# Substitutions in a nanobody against antitoxin TumA

The target is the bacterial antitoxin TumA.

Target sequence: MRKQTIQYTSPLDALVAVAKRLSVYEQEQKMDSEEFFDKYNRGLLADDARFIEWANDYRHYLALHQELEQRLN

Starting nanobody (numbered sequentially, not by an antibody scheme): QVQLQESGGGLVQAGGSLRLSCAASGTLLILYNVGWYRQAPGKEREFVATITVFGRTYYADSVKGRFTISRDNAKNTVYLQMNSLKPEDTAVYYCAVYSPGYRRATEDNAYWGQGTQVTVSS

Here is the predicted structure of the unmutated complex.
């Protein structure tokens, strides 16, 4: 018996999950995601697999935010 | 329509505490950065505190260690706990709601509440 059911996550649930990951990155790196993303896109950061994950999560967050904001408007 | 209602202001003696609330309708605060600003008579509005969508908090130097911003997404409300109040904290306090991507609220990028008066007597 499975202990959890695989479910489709609503955009709000996905946004919350991604925001929590972004919070962890920010705490670990002592940098807000906006500053990070600007530096990342300018090539000003070292090569690090965690920065790739952070950047992908930030892009994902922005897309989810835009979708939800449009639905609420 | 996004609307913000501040509450919790009042008269308090120096050294006292107040908790301000900013309740939103017409949107979900989880989507936005929320800040507190204040304006004393004859002065420009100044930054007090912000909490980002990712949970980072920032404070003006004048309030660090005394004020705490927090959010309760289930109540769609942001709070400002103000401890060790001083007469110079006297002002109208405003909450402001603004999109991720901006560091500070402005008249052009934010929804603003109407304000709540905080008066700290000596």
């Amino acid at each position: 018996m499975r202990k959890q059911t695989i479910q489709y996550t609503s955009p709000l649930d996905a946004l919350v999950a991604v925001a929590k990951r972004l919070s962890v990155y920010e705490q670990e790196q002592k940098m807000d995601s906006e500053e990070f993303f600007d530096k990342y896109n300018r090539g000003l950061l070292a090569d690090d697999a965690r920065f790739i994950e952070w950047a992908n999560d930030y892009r994902h967050y922005l897309a989810l935010h835009q979708e939800l904001e449009q639905r609420l408007n | 329509q996004v609307q913000l209602q501040e509450s919790g202001g009042g008269l308090v003696q120096a050294g006292g505490s107040l908790r301000l609330s900013c309740a939103a309708s017409g949107t979900l605060l989880i989507l936005y950065n929320v800040g507190w600003y204040r304006q004393a008579p004859g002065k420009e509005r100044e930054f007090v505190a912000t909490i980002t969508v990712f949970g980072r908090t920032y404070y003006a130097d004048s309030v660090k260690g005394r004020f705490t911003i927090s959010r309760d997404n289930a109540k769609n409300t942001v709070y400002l706990q103000m401890n060790s109040l001083k007469p110079e904290d006297t002002a109208v306090y405003y909450c402001a709601v603004y999109s991720p991507g901006y560091r500070r609220a402005t008249e052009d990028n934010a929804y603003w509440g109407q304000g709540t008066q905080v008066t700290v007597s000596s």

All structures and effects on binding described here are computed predictions, not measurements.

## Round 1: L31V and R56L

What happens when the nanobody takes a smaller side chain in CDR1 and loses a positive charge in CDR2?

Result: The pair is computed to be strongly unfavorable, and the starting design stays. In that design, L31 rests against target L15, H65 and L68, while R56 lies along target E26 and D32 and hydrogen-bonds to the E26 backbone. The variant has no reliable predicted pose. Leucine plausibly suits that acidic patch poorly, but either substitution could be responsible.

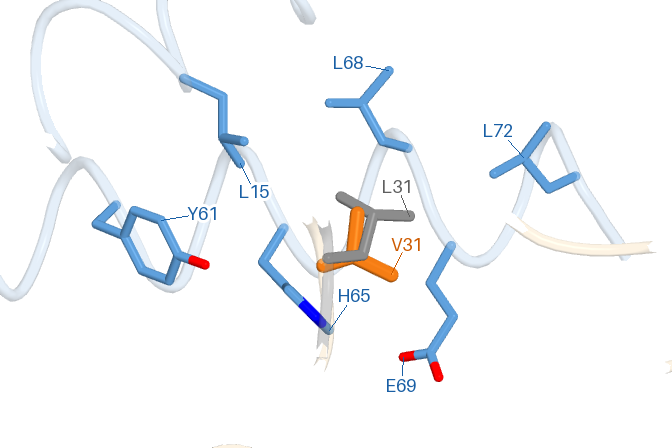
L31V, overlaid on the earlier design's pose, near target L15, H65 and L68, with the old side chain gray, the new one orange and target residues blue. The close-ups each come from a single predicted structure, whose polar contacts are dashed; the text goes by what most predictions agree on, which may be fewer bonds.

## Round 2: L31F and R56Y

How do aromatic rings fare at the same two positions?

Result: They are computed to be strongly unfavorable, again without a dependable pose. Phenylalanine may crowd the site by target L15 and H65, and tyrosine has no positive charge to offer target E26 and D32. The two effects cannot be separated.

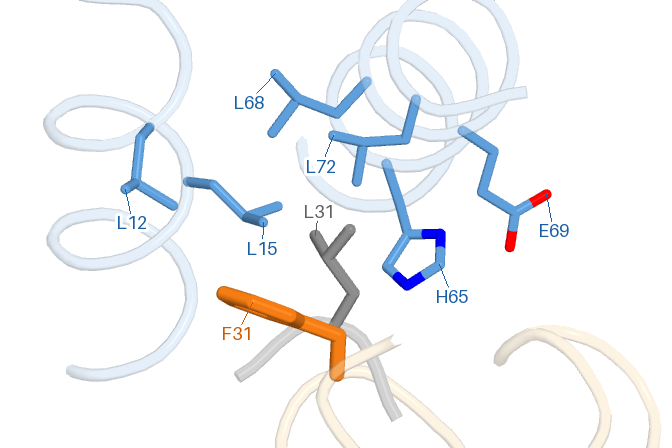
L31F with target L12, L15, H65 and L68.

## Round 3: Y58H and P100G

What follows from a smaller ring in CDR2 and a more flexible backbone in CDR3?

Result: This combination is computed to be unfavorable and is dropped. Nanobody H58 keeps the tyrosine's hydrogen bond to target D32, and nanobody R56 gains a salt bridge to that aspartate. However, G100 gives up proline's packing against target Y61 and H65, and nanobody L31 loses touch with target L15. The lost packing may outweigh the gain.

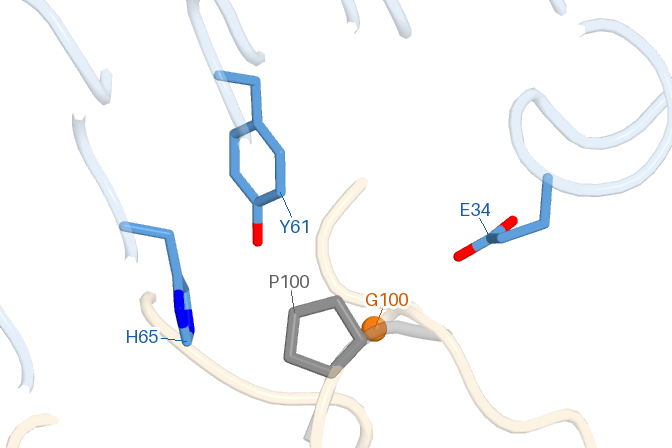
P100G with target E34, Y61 and H65.

## Round 4: L31I

Does it matter if this CDR1 leucine becomes its isomer, isoleucine?

Result: On its own, the substitution is computed to be strongly unfavorable. Leucine packs against target L15, H65 and L68 and makes a backbone hydrogen bond to H65, whereas the variant cannot be placed with confidence. Isoleucine branches closer to the backbone, but the contacts do not explain so large an effect.

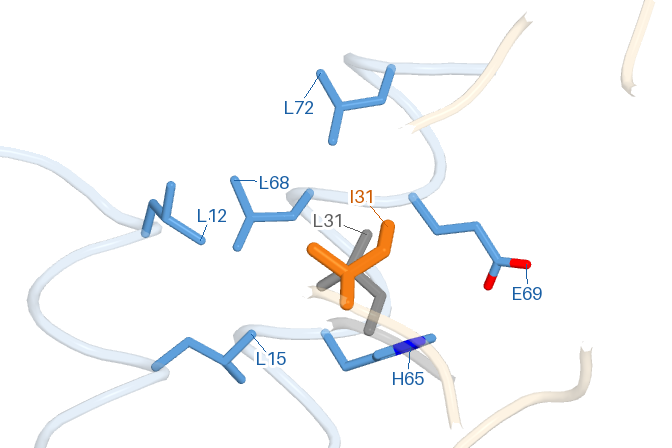
L31I with target L15, H65, L68 and E69.

## Round 5: R56K and P100N

What if CDR2 swaps one basic residue for another while CDR3 trades proline for a polar amide?

Result: The change is computed to be strongly unfavorable, and no trustworthy pose emerges. Lysine keeps the charge that faced target E26 and D32 but lacks arginine's broad hydrogen-bonding group. Asparagine removes the rigid ring that lay against target Y61 and H65. Either loss could matter.

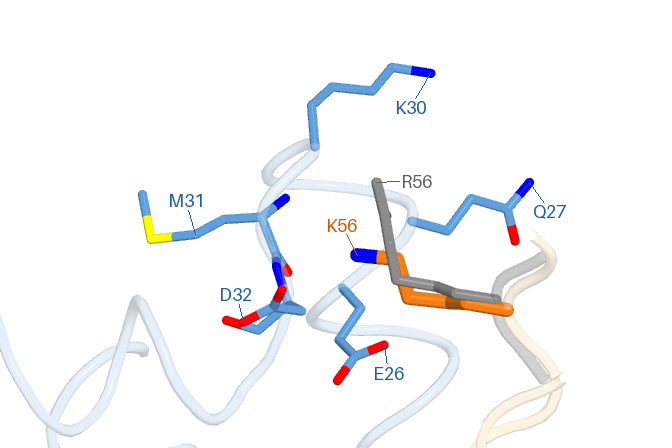
R56K, overlaid on the earlier design's pose, near target E26, K30 and D32.

## Round 6: S99R and G101K

What is the effect of adding two positive charges to CDR3?

Result: Together they are computed to be favorable, and this variant becomes the best design so far. Nanobody S99 only grazes target E69, while the longer R99 packs against it and forms a salt bridge. K101 loses glycine's backbone hydrogen bond to target E34 and hardly meets that residue. The new charge pair is a likely source of the gain, though neither substitution is tested alone.

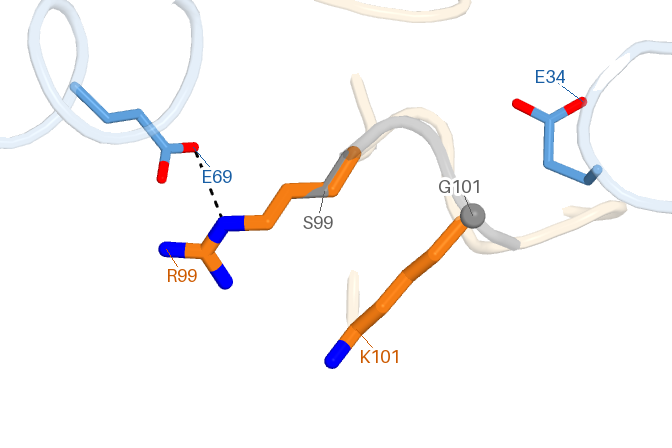
S99R and G101K with target E34 and E69.

## Round 7: Y58H

With R99 and K101 in place, how does histidine alone do at this CDR2 position?

Result: Y58H is computed to be strongly favorable and joins the best design so far. Histidine retains the hydrogen bond to target D32 and also packs against it. Nearby, nanobody R56 gains a salt bridge to D32 and contact with target K30. The smaller ring may let both side chains settle around the aspartate. This also points to P100G as the liability in round 3, although the background differs.

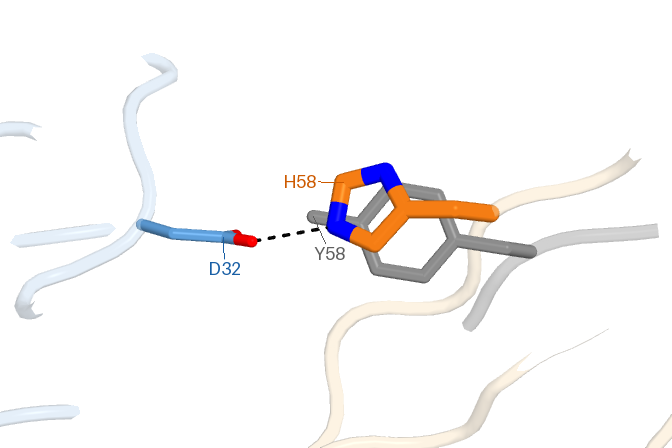
Y58H with target D32.

## Round 8: L28F and R103I

Does the design profit from an aromatic ring in CDR1 and a hydrophobic replacement for a CDR3 arginine?

Result: These substitutions are computed to be strongly unfavorable and are set aside. F28 packs against target L72, which nanobody L28 only brushes in the best design so far. I103 still touches target E34 but cannot keep arginine's salt bridge to it. Losing that charge pair probably costs more than the added packing returns.

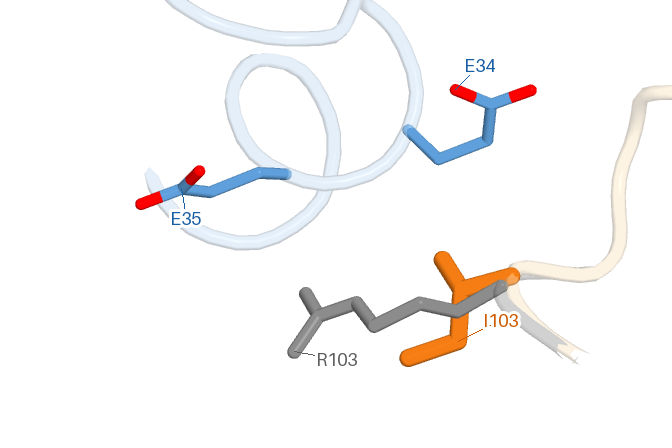
R103I with target E34 and E35.

## Round 9: L31I and Y102D

What happens when isoleucine in CDR1 is paired with an aspartate in CDR3?

Result: The pair is computed to be favorable, and both substitutions enter the best design so far. I31 keeps leucine's packing on target L15 and H65 and its backbone hydrogen bond to H65, and it also reaches target E69. Nanobody L28 now rests on target L72. Position 102 has no consistent target contact before or after, so the contacts do not explain its role.

The contrast with round 4 suggests that the effect of L31I depends on the surrounding sequence, which here includes H58, R99, K101 and D102.

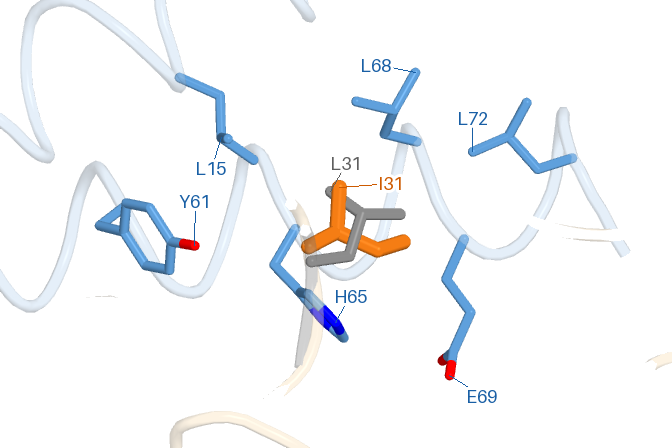
L31I with target L15, H65, L68 and E69.

## Round 10: F54N and K101R

How does the design respond to a small polar residue in CDR2 and a lysine-to-arginine swap in CDR3?

Result: The outcome is computed to be strongly unfavorable, with no reliable pose. Nanobody F54 nestles among target A19, L22, E26, S33, Y58 and Y61, a broad surface that asparagine is too small and polar to cover. That seems a more likely cause than the conservative swap at K101, which lies against target L62, but the round does not separate them.

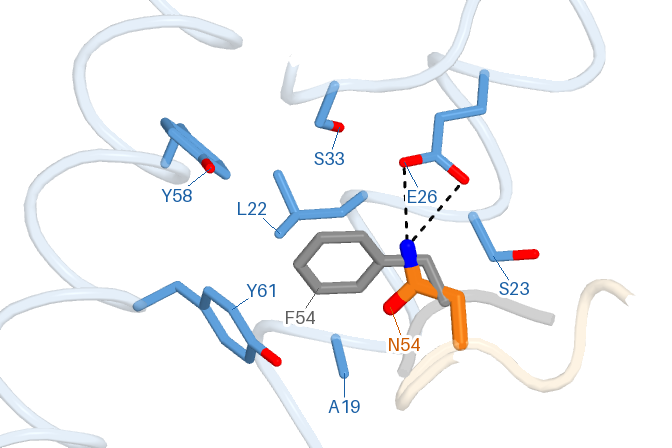
F54N with target A19, L22, S23, E26, S33, Y58 and Y61.

## Round 11: Y32H

Can histidine stand in for this CDR1 tyrosine?

Result: The substitution is computed to be strongly unfavorable. Nanobody Y32 packs against target H65 and E69 and hydrogen-bonds to E69, whereas H32 only skims H65. Nanobody R99 also loses its salt bridge to E69, and I31 its packing there. New contacts from nanobody L28 to target L12 and from I31 to target L68 do not compensate. Tyrosine's reach appears to hold the group around E69 together.

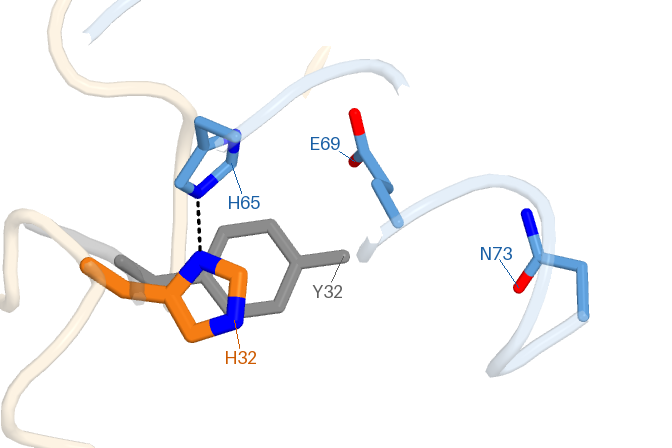
Y32H with target H65, E69 and N73.

## Round 12: Y32D

What about aspartate at the same position?

Result: Y32D is also computed to be strongly unfavorable, and the variant has no dependable pose. Aspartate removes the ring that lay against target H65 and would bring a negative charge near target E69. Since histidine also fares badly, lost reach and packing probably matter in addition to any repulsion.

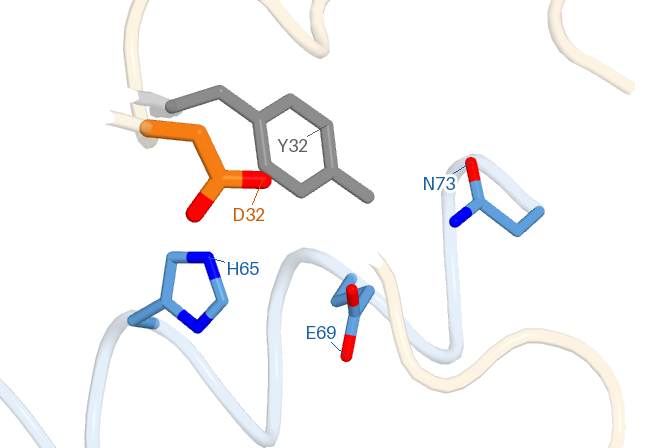
Y32D, overlaid on the earlier design's pose, near target H65, E69 and N73.

## Round 13: P100R and K101G

What comes of moving a positive charge one place along CDR3 and restoring the original glycine?

Result: This rearrangement is computed to be strongly unfavorable. R100 touches target Y61 and H65 as proline does, but G101 loses lysine's packing on target L62. Other nanobody contacts go too: Y32's packing on target E69, R56's on target K30 and R103's salt bridge to target E34. Replacing proline and adding glycine may loosen the loop enough to disturb the wider interface.

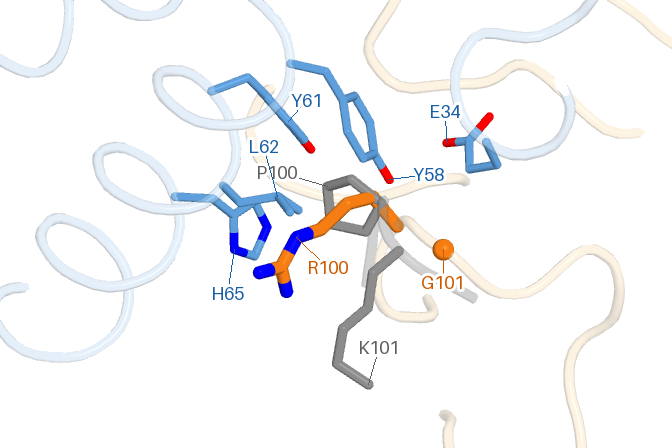
P100R and K101G with target E34, Y58, Y61, L62 and H65.

## Round 14: R99Y

How does tyrosine compare with this CDR3 arginine?

Result: Tyrosine is computed to be unfavorable, so R99 stays. Y99 packs against target H65 as well as E69, but it offers E69 a neutral hydrogen bond in place of a salt bridge. The glutamate seems to reward an opposite charge more than a wider contact surface.

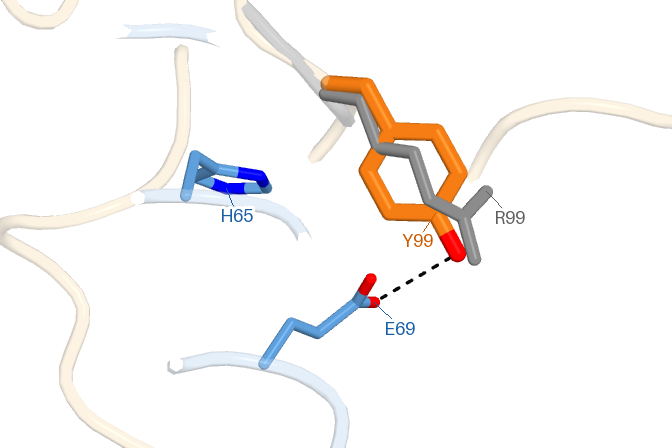
R99Y with target H65 and E69.

## Round 15: T27Q and L28W

What do larger side chains do at two adjacent CDR1 positions?

Result: The two together are computed to be unfavorable. Q27 hydrogen-bonds to target N73, whereas threonine only grazes target L72. W28 lies against target L12 instead of leucine's partner L72, and nanobody I31 shifts from target E69 to L68. The bulky tryptophan may displace the loop, though its effect is not isolated.

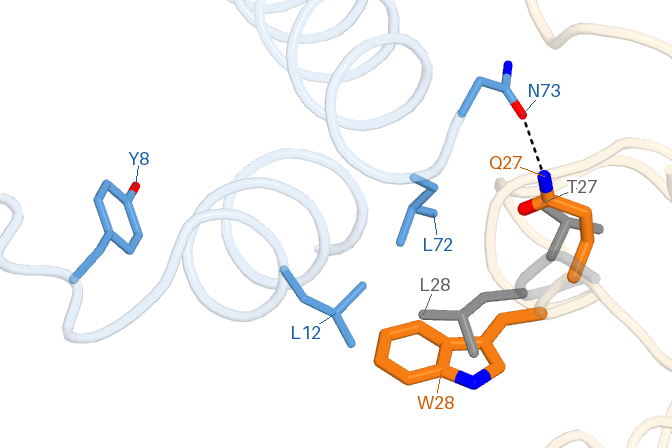
T27Q and L28W with target Y8, L12, L72 and N73.

## Round 16: T27W and F54L

How does tryptophan in CDR1 combine with an aliphatic replacement for the CDR2 phenylalanine?

Result: The combination is computed to be strongly unfavorable. L54 retains target A19, L22 and E26 but loses S33, Y58 and Y61. W27 finds no lasting partner, and nanobody I31 again trades target E69 for L68. Read with round 10, this suggests that position 54 needs a large ring as well as hydrophobicity, although both rounds include a second substitution.

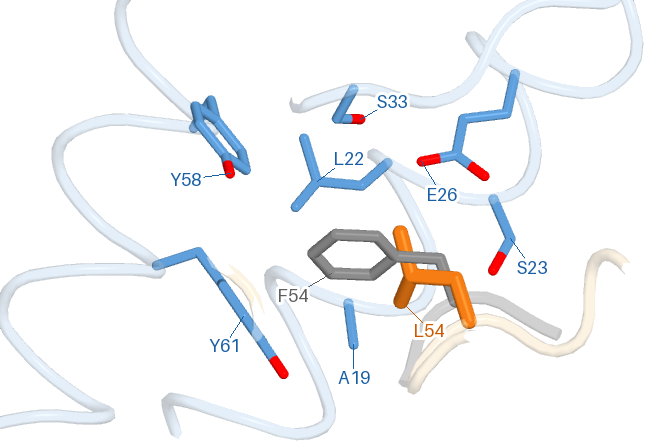
F54L with target A19, L22, S23, E26, S33, Y58 and Y61.

## Round 17: G26F and I31R

What happens when CDR1 gains both a ring and a positive charge?

Result: The substitutions are computed to be strongly unfavorable, leaving no credible pose. Nanobody G26 sits at the fringe of the interface near target L72 and N73, and phenylalanine could restrict the backbone there. Arginine at 31 might pair with target E69, but it would also put a charge beside hydrophobic target L15. The cause remains unresolved.

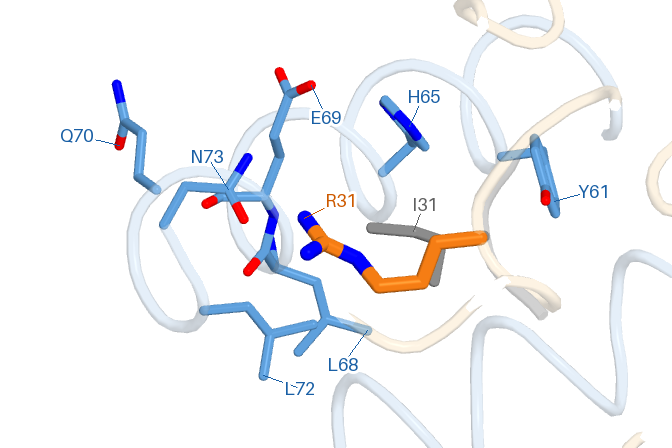
I31R, overlaid on the earlier design's pose, near target H65, L68, E69 and L72.

## Round 18: V53D and R56Y

What is the effect of making CDR2 more negative at two positions?

Result: This pair is computed to be strongly unfavorable, and its pose is uncertain. Aspartate puts a charge where nanobody V53 packs against target Y61. Tyrosine replaces an arginine that spans target E26, K30, M31 and D32 and forms a salt bridge to D32. Both plausibly hurt, since they trade matched chemistry for a more negative loop facing acidic residues.

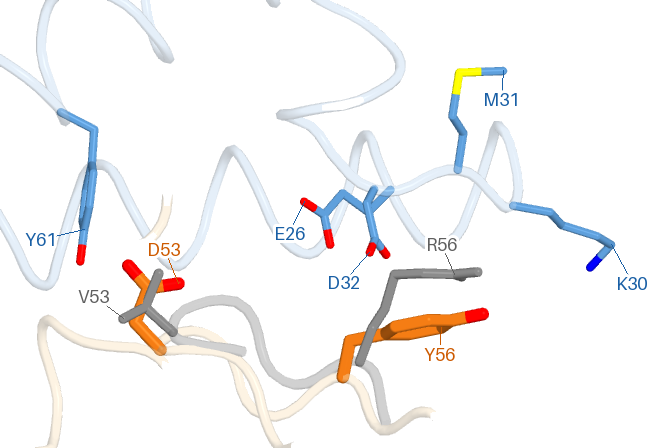
V53D and R56Y, overlaid on the earlier design's pose, near target E26, K30, M31, D32 and Y61.

## Round 19: I30F and R99F

How does phenylalanine fare in CDR1 and CDR3 at once?

Result: The double substitution is computed to be strongly unfavorable. Nanobody I30 lightly brushes target L12, V16 and Y61, while F30 holds no consistent contact. F99 packs against target E69 without a salt bridge or hydrogen bond, and nanobody I31 loses its contact with E69. This fits round 14's preference for charge at 99, though I30F may contribute.

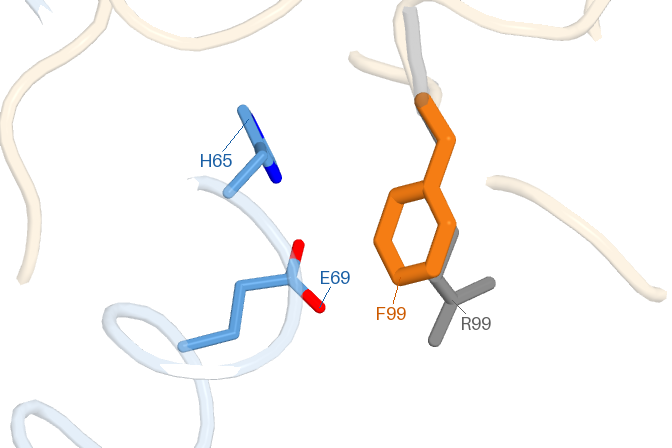
R99F with target H65 and E69.

## The final design

The best design overall comes from round 9 and carries L31I, Y58H, S99R, G101K and Y102D. Relative to the start, this set is computed to be strongly favorable, with a confidently predicted interface.

Final sequence: QVQLQESGGGLVQAGGSLRLSCAASGTLLIIYNVGWYRQAPGKEREFVATITVFGRTHYADSVKGRFTISRDNAKNTVYLQMNSLKPEDTAVYYCAVYRPKDRRATEDNAYWGQGTQVTVSS

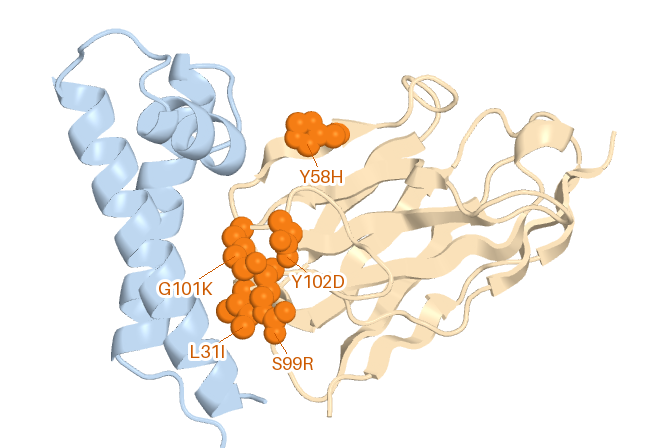
The whole final complex, with the target pale blue, the nanobody pale orange and side chains that differ from the start as orange spheres.

## What TumA wants from a binder

The predictions favor hydrophobic packing on the target's helices. Nanobody F54 supplies a large ring among target A19, L22, Y58 and Y61. Compact V53 and rigid P100 rest on target Y61, with P100 also meeting H65. Aliphatic residues at nanobody 31 and 28 cover target L15 and L72, although the choice of isoleucine or leucine at 31 depends on context.

They also favor charged and hydrogen-bonding partners for the target's acidic residues. Target D32 pairs with nanobody R56 and H58, target E69 with nanobody R99 and Y32, and target E34 with nanobody R103.

The predictions disfavor removing those arginines, shrinking nanobody Y32 or F54, replacing P100, placing aspartate at 32 or 53, and adding bulky rings to CDR1. Much of this evidence comes from paired substitutions, so the clearest single-position preferences are Y32, H58 and R99.